# Design review of an antibody Fv against a plasmid stabilization protein

The target was a bacterial plasmid stabilization protein, or possibly one domain of it: MSPRQIDVHPEAVAEARAAAQWYRERSALATDAFLAELDRAVERITENPEMYPRYVRGTRRYLLQRFPFYLVYREVSGKLEVVAIAHGRRKPGYWKRRIA

Its site combined an N-terminal loop, two helical stretches and nearby strand residues. The binder was an antibody Fv with a heavy chain (HC) and a light chain (LC), starting from: VH: EVQLVESGGGVVQPGGSLRLSCAASGFTVLSYAMHWVRQAPGKGLEWVSVIPAGSSNTYYADSVKGRFSISRDDSKNSLYLQMNSLRTEDTALYYCAKTKSNSWFKALYGGFPMDVWGQGTTVTVSS VL: QSVLTQPPSASGTPGQRVTISCSGSSSNIGSDYVNWYQQLPGTAPKLLIYSNNKRPSGVPDRFSGSKSGTSASLAISGLQSEDEADYYCAALDSSITLVFGGGTKLTVL

The predicted pose of the binder on its target:
Amino acid sequence: MSPRQIDVHPEAVAEARAAAQWYRERSALATDAFLAELDRAVERITENPEMYPRYVRGTRRYLLQRFPFYLVYREVSGKLEVVAIAHGRRKPGYWKRRIA
Amino acid sequence: EVQLVESGGGVVQPGGSLRLSCAASGFTVLSYAMHWVRQAPGKGLEWVSVIPAGSSNTYYADSVKGRFSISRDDSKNSLYLQMNSLRTEDTALYYCAKTKSNSWFKALYGGFPMDVWGQGTTVTVSS
Amino acid sequence: QSVLTQPPSASGTPGQRVTISCSGSSSNIGSDYVNWYQQLPGTAPKLLIYSNNKRPSGVPDRFSGSKSGTSASLAISGLQSEDEADYYCAALDSSITLVFGGGTKLTVL
């Protein structure tokens, strides 16, 4: 079985980078754990993209276990895309312009 | 026994095009962020482009943006650099390189540490 | 005008400790990890230090890296003649652009 391809929206990349920098200013261990959970999330999504709960606007949501973030992702034309890496306190759907 | 072998270098006139290839063995190219890095004669290293693990996202240095295109072919386990509108300042030894980690975010946040390099292929752009 | 600034040269005698500096900004070294590469004459670069201060397998422990604020440093203790090489720092910049320092030519006298 060929590996599934996954893209990360540029604004989601920026969100992940900002969060990782926030953790690094506070704890190197938290930073490493956060990045590991993000990579695990990407791996799990690509392995079983239909396993996680449906969300709004045709997306699905993967919640991180130890951090207050979730990944919003979708499948378009056979390709997976992470649309947002959202802090739980952000307004739901703030990312909707990324999929218009 | 991870190896990268570049090919396709040569002499071209300004305005010309050239396609570089990088054949990988001992690992799956799709699983790692892959780079092109160049070095002009007597000069330092200059990063050119990256294609992240398992992704069609591509990123370029400003000096080559719009002229160069990075790609890979999973069936041939190979990386490519299409170079268009070549200029004399593109004259360099071109390396392909593999990022250490087979991850998306850890590799990105770590600054894409490149643990395996090819020996390079020479591109000369002159009249 | 490299985004990351290194001294163009450094020198030392065998057994000495030498440091090579790398100065950046809050948008690169201040925000992201620093990697170092060694390039022996006529060869491809080799990853020497990653994640600011970690050594890949096979790199002697006399090579060490550190980072403080917007600056990084490579230290070589017990300098040996085979350490004569060019050394480059690298970091990711804010626009997902990887940047190298200008390089430092180390001469072992």
């Amino acid at each position: 079985m060929s590996p599934r391809q996954i893209d990360v929206h540029p604004e989601a990349v920026a969100e992940a980078r900002a969060a990782a920098q926030w953790y690094r200013e506070r704890s190197a261990l938290a930073t490493d754990a956060f990045l590991a959970e993000l990579d695990r999330a990407v791996e799990r999504i690509t392995e079983n993209p239909e396993m996680y709960p449906r969300y709004v606007r045709g997306t699905r949501r993967y919640l991180l276990q130890r951090f207050p973030f979730y990944l919003v992702y979708r499948e378009v034309s056979g390709k997976l895309e992470v649309v947002a890496i959202a802090h739980g306190r952000r307004k739901p759907g703030y990312w909707k312009r990324r999929i218009a | 026994e991870v190896q990268l072998v570049e090919s396709g270098g040569g002499v071209v006139q300004p305005g010309g095009s050239l396609r570089l290839s990088c054949a990988a063995s001992g690992f799956t190219v799709l699983s790692y962020a892959m780079h092109w890095v160049r070095q002009a004669p007597g000069k330092g290293l200059e990063w050119v482009s990256v294609i992240p693990a398992g992704s069609s996202n591509t990123y370029y240095a400003d000096s080559v943006k719009g002229r160069f295109s990075i790609s890979r072919d999973d069936s041939k386990n190979s990386l490519y650099l299409q170079m268009n509108s070549l200029r004399t300042e593109d004259t360099a030894l071109y390396y392909c390189a593999k990022t250490k980690s087979n991850s998306w975010f850890k590799a990105l946040y770590g600054g894409f540490p490149m643990d395996v390099w090819g020996q390079g292929t020479t591109v000369t752009v002159s009249s | 005008q490299s985004v990351l600034t290194q001294p163009p040269s450094a020198s030392g005698t065998p057994g000495q400790r030498v440091t090579i500096s790398c100065s950046g900004s809050s948008s690169n070294i201040g925000s992201d990890y620093v990697n170092w590469y060694q390039q022996l004459p006529g060869t491809a670069p080799k990853l020497l230090i990653y994640s600011n201060n970690k050594r890949p397998s096979g790199v002697p422990d006399r090579f060490s890296g550190s980072k403080s604020g917007t600056s990084a440093s490579l230290a070589i203790s017990g300098l040996q003649s085979e350490d004569e090489a060019d050394y480059y720092c690298a970091a990711l910049d804010s626009s997902i652009t990887l940047v190298f320092g200008g390089g430092t030519k180390l001469t072992v006298l």

Numbering is sequential along each chain, and residues without an HC or LC label are the target's. All structures and binding outcomes here came from computation, and none from experiment.

Initially, CDR-H2 ran along the target loop at Ile6, Asp7 and Val8. CDR-H3 laid aromatic side chains against that loop and the helices, while its backbone hydrogen-bonded to Asp39. The LC met Val13, Arg17, Gln21 and Arg24. This design was the first running best, and each variant was built on and compared with the running best of the time.

1. With HC Ser55Leu, HC Tyr59Phe and LC Asp93Trp, predicted affinity fell. HC Ser55 had hydrogen-bonded to Asp7 and the Ile6 backbone. Leucine, lacking a hydroxyl, lay against Gln5 and Lys79 and bonded to Asp7 through its backbone, while the neighbouring HC Gly54 lost its bond to Ile6. HC position 59 stayed peripheral, and LC Trp93 gave up a backbone bond to Arg17. Either polar loss could have contributed.

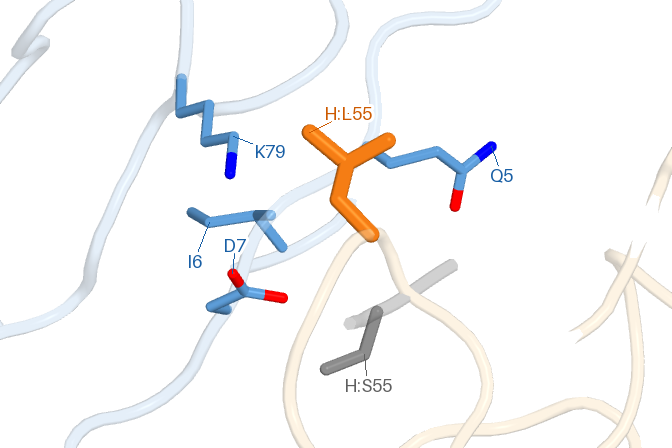
HC Ser55Leu is shown with the old side chain gray, the new one orange, and target Gln5, Ile6, Asp7 and Lys79 blue. In every panel, a dashed line is a polar contact in that particular model; some don't hold up in repeat predictions, and the text doesn't count them.

2. HC Ser103Arg, HC Lys106Leu and LC Ser31Gly lowered predicted affinity. Both CDR-H3 positions kept their Asp39 contacts, and the arginine added a salt bridge to Glu43. In CDR-L1, however, glycine only grazed Gln21 and Arg24, where serine had hydrogen-bonded to both. That loss may have outweighed the new charge pair.

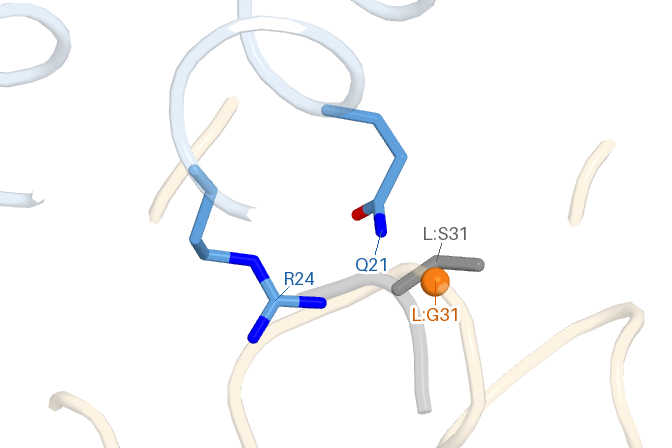
LC Ser31Gly is shown with target Gln21 and Arg24.

3. After HC Ser55Asn and LC Ser94Tyr, predicted affinity fell sharply. Asparagine kept the bond to Ile6 but not to Asp7, and tyrosine lost serine's backbone bond to Arg17. HC Gly54 also let go of Ile6, and HC Trp104 of Val8 and Val13, suggesting a disturbance that spread beyond the edited positions.

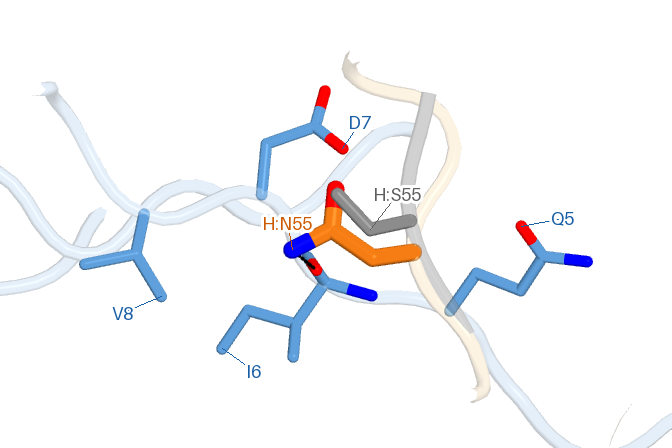
HC Ser55Asn appears beside target Gln5, Ile6, Asp7 and Val8.

4. HC Phe105Asn, HC Leu108Ser and LC Gly30Tyr brought a large fall in predicted affinity. HC Phe105 had occupied a hydrophobic pocket formed by Val8, Ala16, Leu38, Val42 and Ile85, which a small polar amide would probably fill poorly. The variant could not be placed reliably on the target, so its new contacts and each edit's share remained unknown.

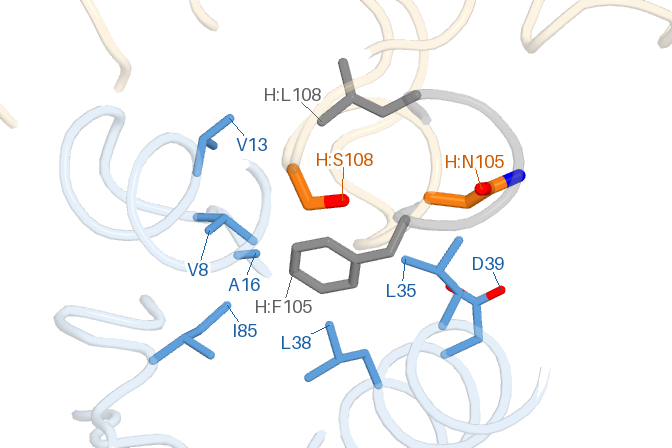
HC Phe105Asn and HC Leu108Ser are drawn with target Val8, Val13, Ala16, Leu35, Leu38, Asp39 and Ile85.

5. HC Ser55Trp was paired with LC Ser31Glu, and predicted affinity fell. The bulky indole merely brushed Ile6 and Asp7, both formerly hydrogen-bonded by serine. LC Glu31 still rested on Gln21 and kept the backbone bond to Arg24, but lost the bond to Gln21. Both edits thus removed polar links without replacing them.

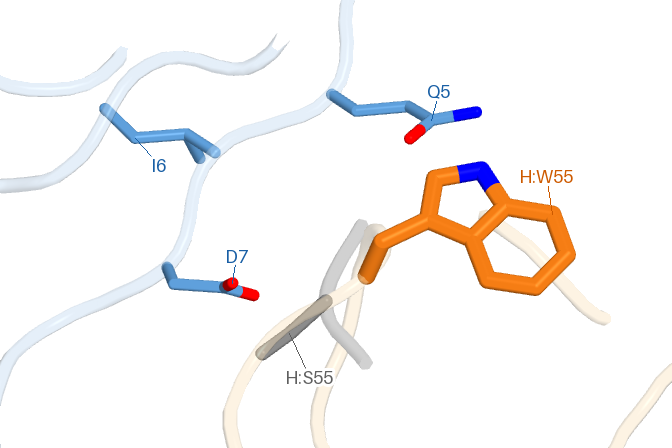
HC Ser55Trp is shown near target Gln5, Ile6 and Asp7.

6. For HC Ser55Phe, HC Tyr109Leu and LC Tyr33Trp, predicted affinity dropped steeply. Phenylalanine exchanged serine's hydrogen bonds for packing against Ile6 and Val8, and HC Asn57 and HC Trp104 both lost contact with Val8. HC Leu109 sat against Ala16, Arg17 and Leu35, while LC Trp33 leaned on Arg24. Disruption along the target loop was a plausible cause, though not an isolated one.

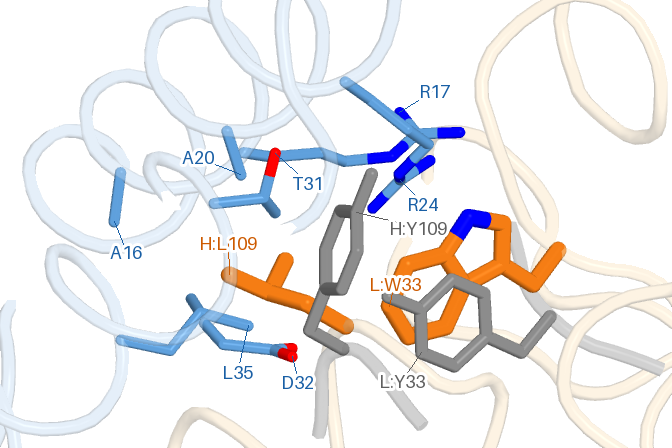
HC Tyr109Leu and LC Tyr33Trp appear with target Ala16, Arg17, Ala20, Arg24, Thr31, Asp32 and Leu35.

7. HC Ser55Pro with LC Ser31Gly made predicted affinity fall sharply. Proline, which has neither a hydroxyl nor a backbone NH, scarcely reached Ile6. The flanking HC Gly54 and HC Ser56 lost their backbone bonds to Ile6 and Asp7, respectively. LC Gly31 still bonded to Gln21 and Arg24 through its backbone, which pointed to CDR-H2 as the likelier problem.

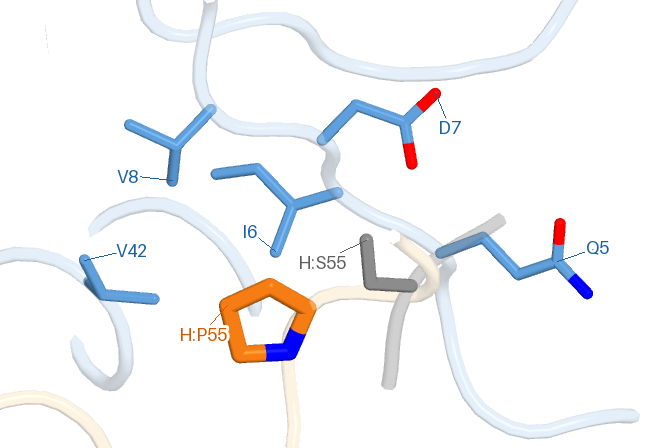
HC Ser55Pro is drawn with target Gln5, Ile6, Asp7, Val8 and Val42.

8. With HC Ser56Thr, HC Trp104Tyr and LC Ser95His, predicted affinity rose. Threonine preserved the hydroxyl and the bonds to Asp7 while adding one to Lys79, and framework HC Arg72 gained a bond to Gln5. The smaller ring of HC Tyr104 left Val13 but stayed on Val8, with the backbone still bonded to Asp39. LC His95 made no lasting contact. The extra hydrogen bonding may explain the gain, and all three edits entered the running best.

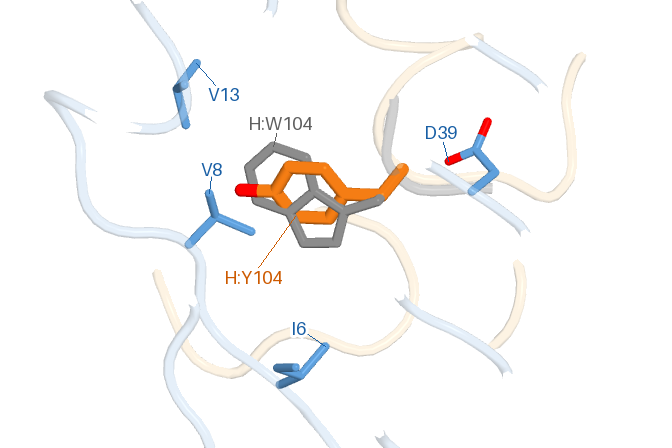
HC Trp104Tyr is shown with target Ile6, Val8, Val13 and Asp39.

9. HC Asn57Gly and LC Tyr33Phe lowered predicted affinity. Glycine retained a backbone bond to Asp7 but had no side chain to rest against it, and Gln5 lost its contacts with HC Leu30 and HC Arg72. LC Phe33 lay on Arg24 as tyrosine had, so a looser CDR-H2 seemed the more likely cause.

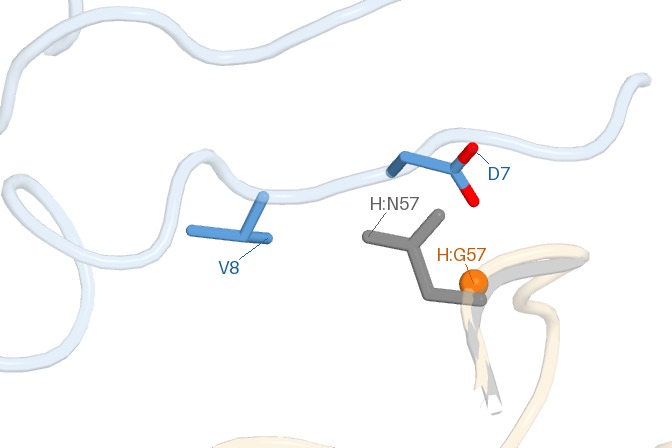
HC Asn57Gly appears beside target Asp7 and Val8.

10. Combining HC Leu30Val, HC Ser103Gly and HC Phe105Pro sent predicted affinity far down. The leucine had touched Pro3 and Gln5, and the serine Asp39. No dependable arrangement of the complex emerged, so new contacts could not be read. Proline would be expected both to underfill the phenylalanine's pocket and to remove a backbone donor for Asp39.

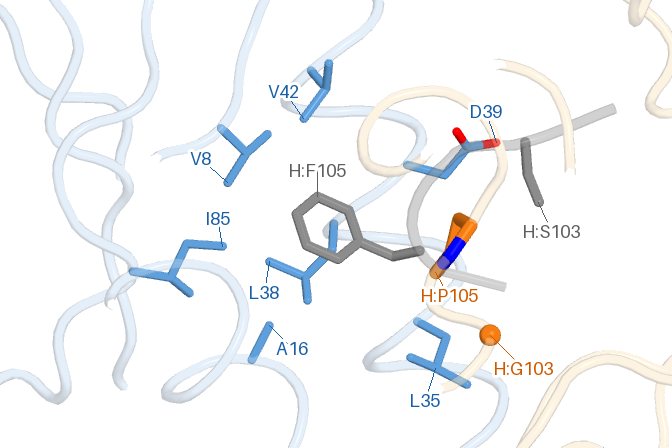
HC Phe105Pro and HC Ser103Gly are drawn with target Val8, Ala16, Leu35, Leu38, Asp39, Val42 and Ile85.

11. After HC Thr56Gln and HC Tyr104His, predicted affinity fell steeply. Glutamine kept the backbone bond to Asp7 but lost threonine's side-chain bonds to Asp7 and Lys79, and HC Arg72 released Gln5. Histidine made the same contacts as tyrosine, although its smaller, more polar ring may have suited Val8 less well.

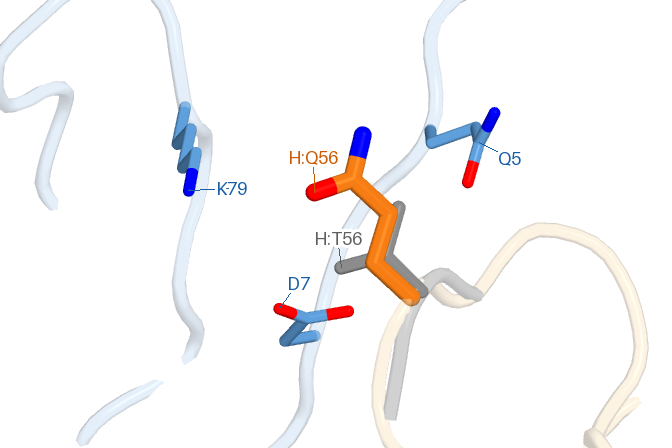
HC Thr56Gln is shown near target Gln5, Asp7 and Lys79.

12. HC Tyr109Leu and LC Ser94Asp raised predicted affinity. Tyrosine had spanned Ala20, Arg24, Thr31 and Leu35; leucine gave up its hydrogen bonds and settled against Ala16, Arg17 and Leu35. In CDR-L3, aspartate turned a glancing contact with Arg17 into a salt bridge, although LC Asp93 lost its backbone bond there. Charge pairing, aliphatic packing or both could have helped, and both edits were carried forward.

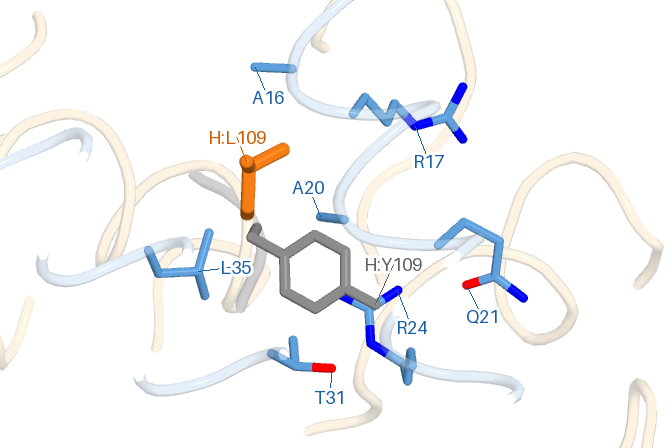
HC Tyr109Leu appears with target Ala16, Arg17, Ala20, Gln21, Arg24, Thr31 and Leu35.

13. With HC Gly54His, HC Thr56His and LC Ser27Glu, predicted affinity was essentially unchanged. All three positions kept their backbone bonds. HC His54 added packing against Pro3, while HC His56 traded a side-chain bond to Asp7 for contacts with Gln5 and Lys79, and HC Arg72 lost Gln5. Gains and losses apparently balanced, and the edits were not kept.

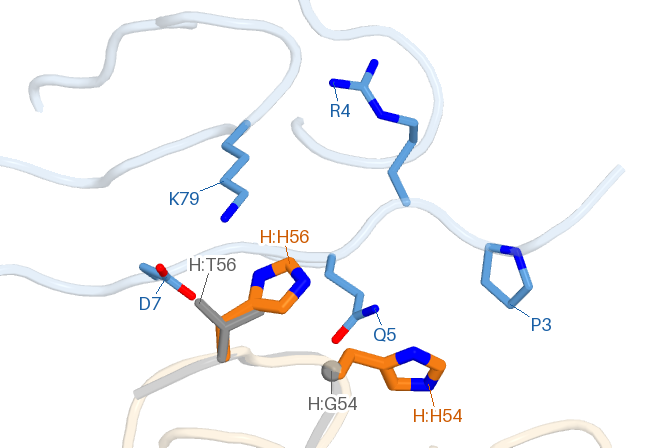
HC Thr56His and HC Gly54His are shown with target Pro3, Arg4, Gln5, Asp7 and Lys79.

14. HC Asn57Trp came with HC Tyr104Phe, and predicted affinity fell. Tryptophan covered Asp7 and Pro10 but lacked asparagine's bond to the Val8 backbone, and HC Ser55 lost its bond to Ile6. Phenylalanine kept tyrosine's contacts and added Val13. The extra nonpolar contact seemingly did not repay the lost hydrogen bonds.

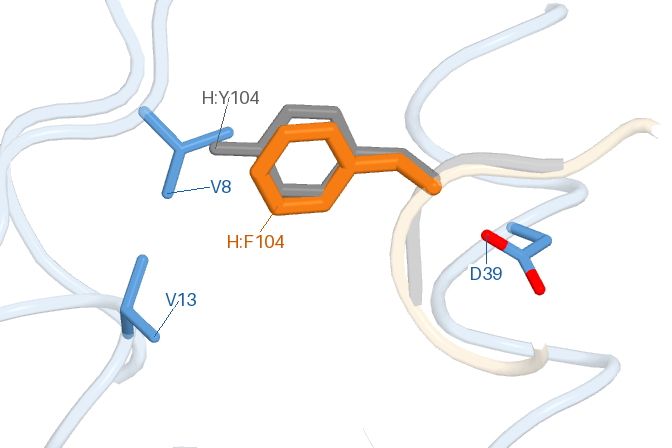
HC Tyr104Phe is drawn with target Val8, Val13 and Asp39.

15. HC Gly54Ala, HC Asn57Tyr and HC Leu109Lys produced a large fall in predicted affinity. Alanine preserved the backbone bond to Ile6. Tyrosine lay along Asp7 to Pro10 and bonded to Glu81, but the bond to Val8 disappeared, as did that from HC Ser55 to Ile6. Lysine left Ala16 and Arg17 and brought a positive charge near Arg24, probably adding repulsion.

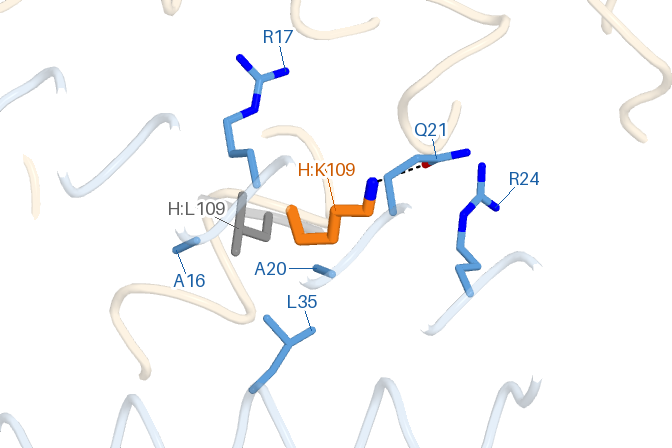
HC Leu109Lys appears with target Ala16, Arg17, Ala20, Gln21, Arg24 and Leu35.

16. HC Ser103Gly and HC Leu108Ile left predicted affinity about level. Their respective contacts with Asp39 and Val13 became marginal, while HC Lys106 picked up Ala36. Neither original side chain appeared essential, which also suggested that this glycine alone had not caused the fall in variant 10. The running best stayed as it was.

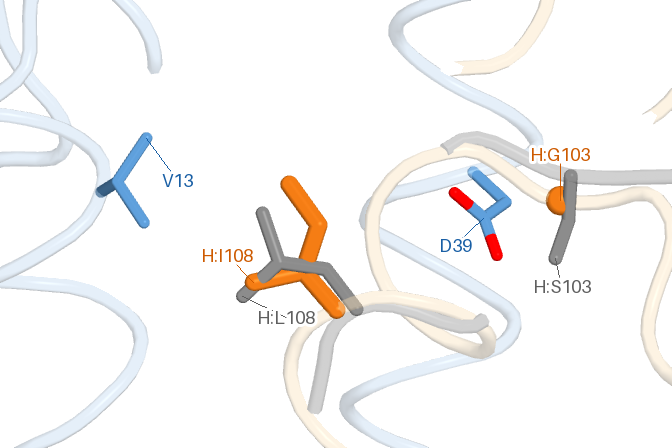
HC Ser103Gly and HC Leu108Ile are shown with target Val13 and Asp39.

17. For HC Ser55Asn, HC Leu109Tyr and LC Asp94Trp, predicted affinity fell sharply. Asparagine again missed Asp7, the restored tyrosine packed only against Leu35, and tryptophan removed a salt bridge to Arg17. Three parts of the interface lost contacts together, so their effects could not be separated.

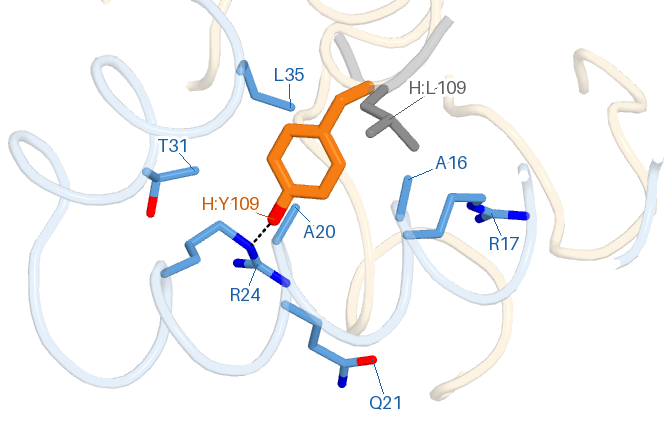
HC Leu109Tyr is drawn with target Ala16, Arg17, Ala20, Gln21, Arg24, Thr31 and Leu35.

18. With HC Leu30Gly, HC Tyr104Ile and LC Asp32Asn, predicted affinity dropped steeply. Glycine lost the CDR-H1 packing against Pro3 and Gln5. Isoleucine kept the backbone bond to Asp39 but no longer rested on Val8, and neutral asparagine reduced a salt bridge with Arg17 to a hydrogen bond. Bonds elsewhere to Gln5, Ile6 and Arg17 also went, so the damage may have been cumulative.

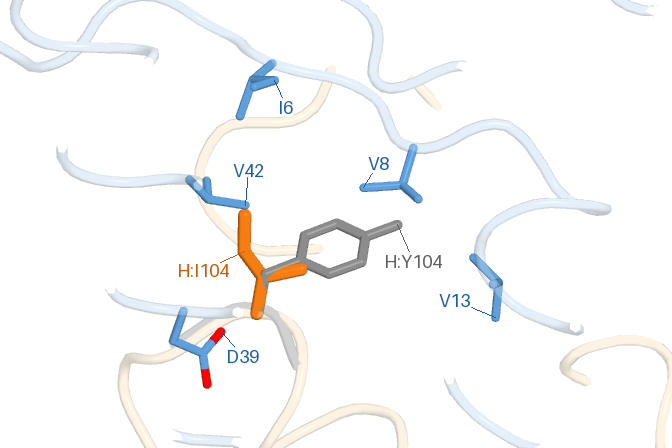
HC Tyr104Ile appears with target Ile6, Val8, Val13, Asp39 and Val42.

Variant 12 was the best overall, with a confidently modelled interface and higher predicted affinity than the start. It carried HC Ser56Thr, HC Trp104Tyr, HC Tyr109Leu, LC Ser94Asp and LC Ser95His.

Its sequence was: VH: EVQLVESGGGVVQPGGSLRLSCAASGFTVLSYAMHWVRQAPGKGLEWVSVIPAGSTNTYYADSVKGRFSISRDDSKNSLYLQMNSLRTEDTALYYCAKTKSNSYFKALLGGFPMDVWGQGTTVTVSS VL: QSVLTQPPSASGTPGQRVTISCSGSSSNIGSDYVNWYQQLPGTAPKLLIYSNNKRPSGVPDRFSGSKSGTSASLAISGLQSEDEADYYCAALDDHITLVFGGGTKLTVL

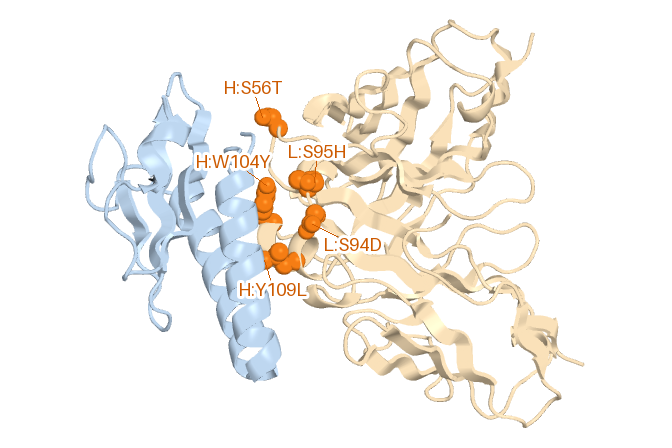
The final complex is shown with the target pale blue, the binder pale orange and side chains that differ from the start as orange spheres.

Because edits always came in groups, the preferences at single positions were inferences. Along target Ile6 to Val8, the predictions favored compact hydrogen-bonding side chains: HC Ser55, HC Thr56 and HC Asn57. Every variant replacing HC Ser55 or HC Asn57 lost predicted affinity, whereas histidines at HC positions 54 and 56 were tolerated together. HC Leu30 and HC Arg72 supported this edge at Pro3 and Gln5.

At the centre, they favored HC Phe105 in the hydrophobic pocket, tyrosine at HC position 104 against Val8, and a CDR-H3 backbone able to bond to Asp39. Leucine at HC position 109 suited the helical surface when paired with LC Asp94, though it did not rescue variant 6. On the LC, they favored acidic partners for Arg17, namely LC Asp32 and LC Asp94, with LC Ser31 beside Gln21 and Arg24.

The predictions argued against bulk or proline at HC position 55, glycine or large rings at HC position 57, losing the ring of HC Phe105, a positive charge at HC position 109, and aromatics at LC position 94. Above all, they favored keeping the hydrogen bonds to the target loop's backbone over trading them for more packing.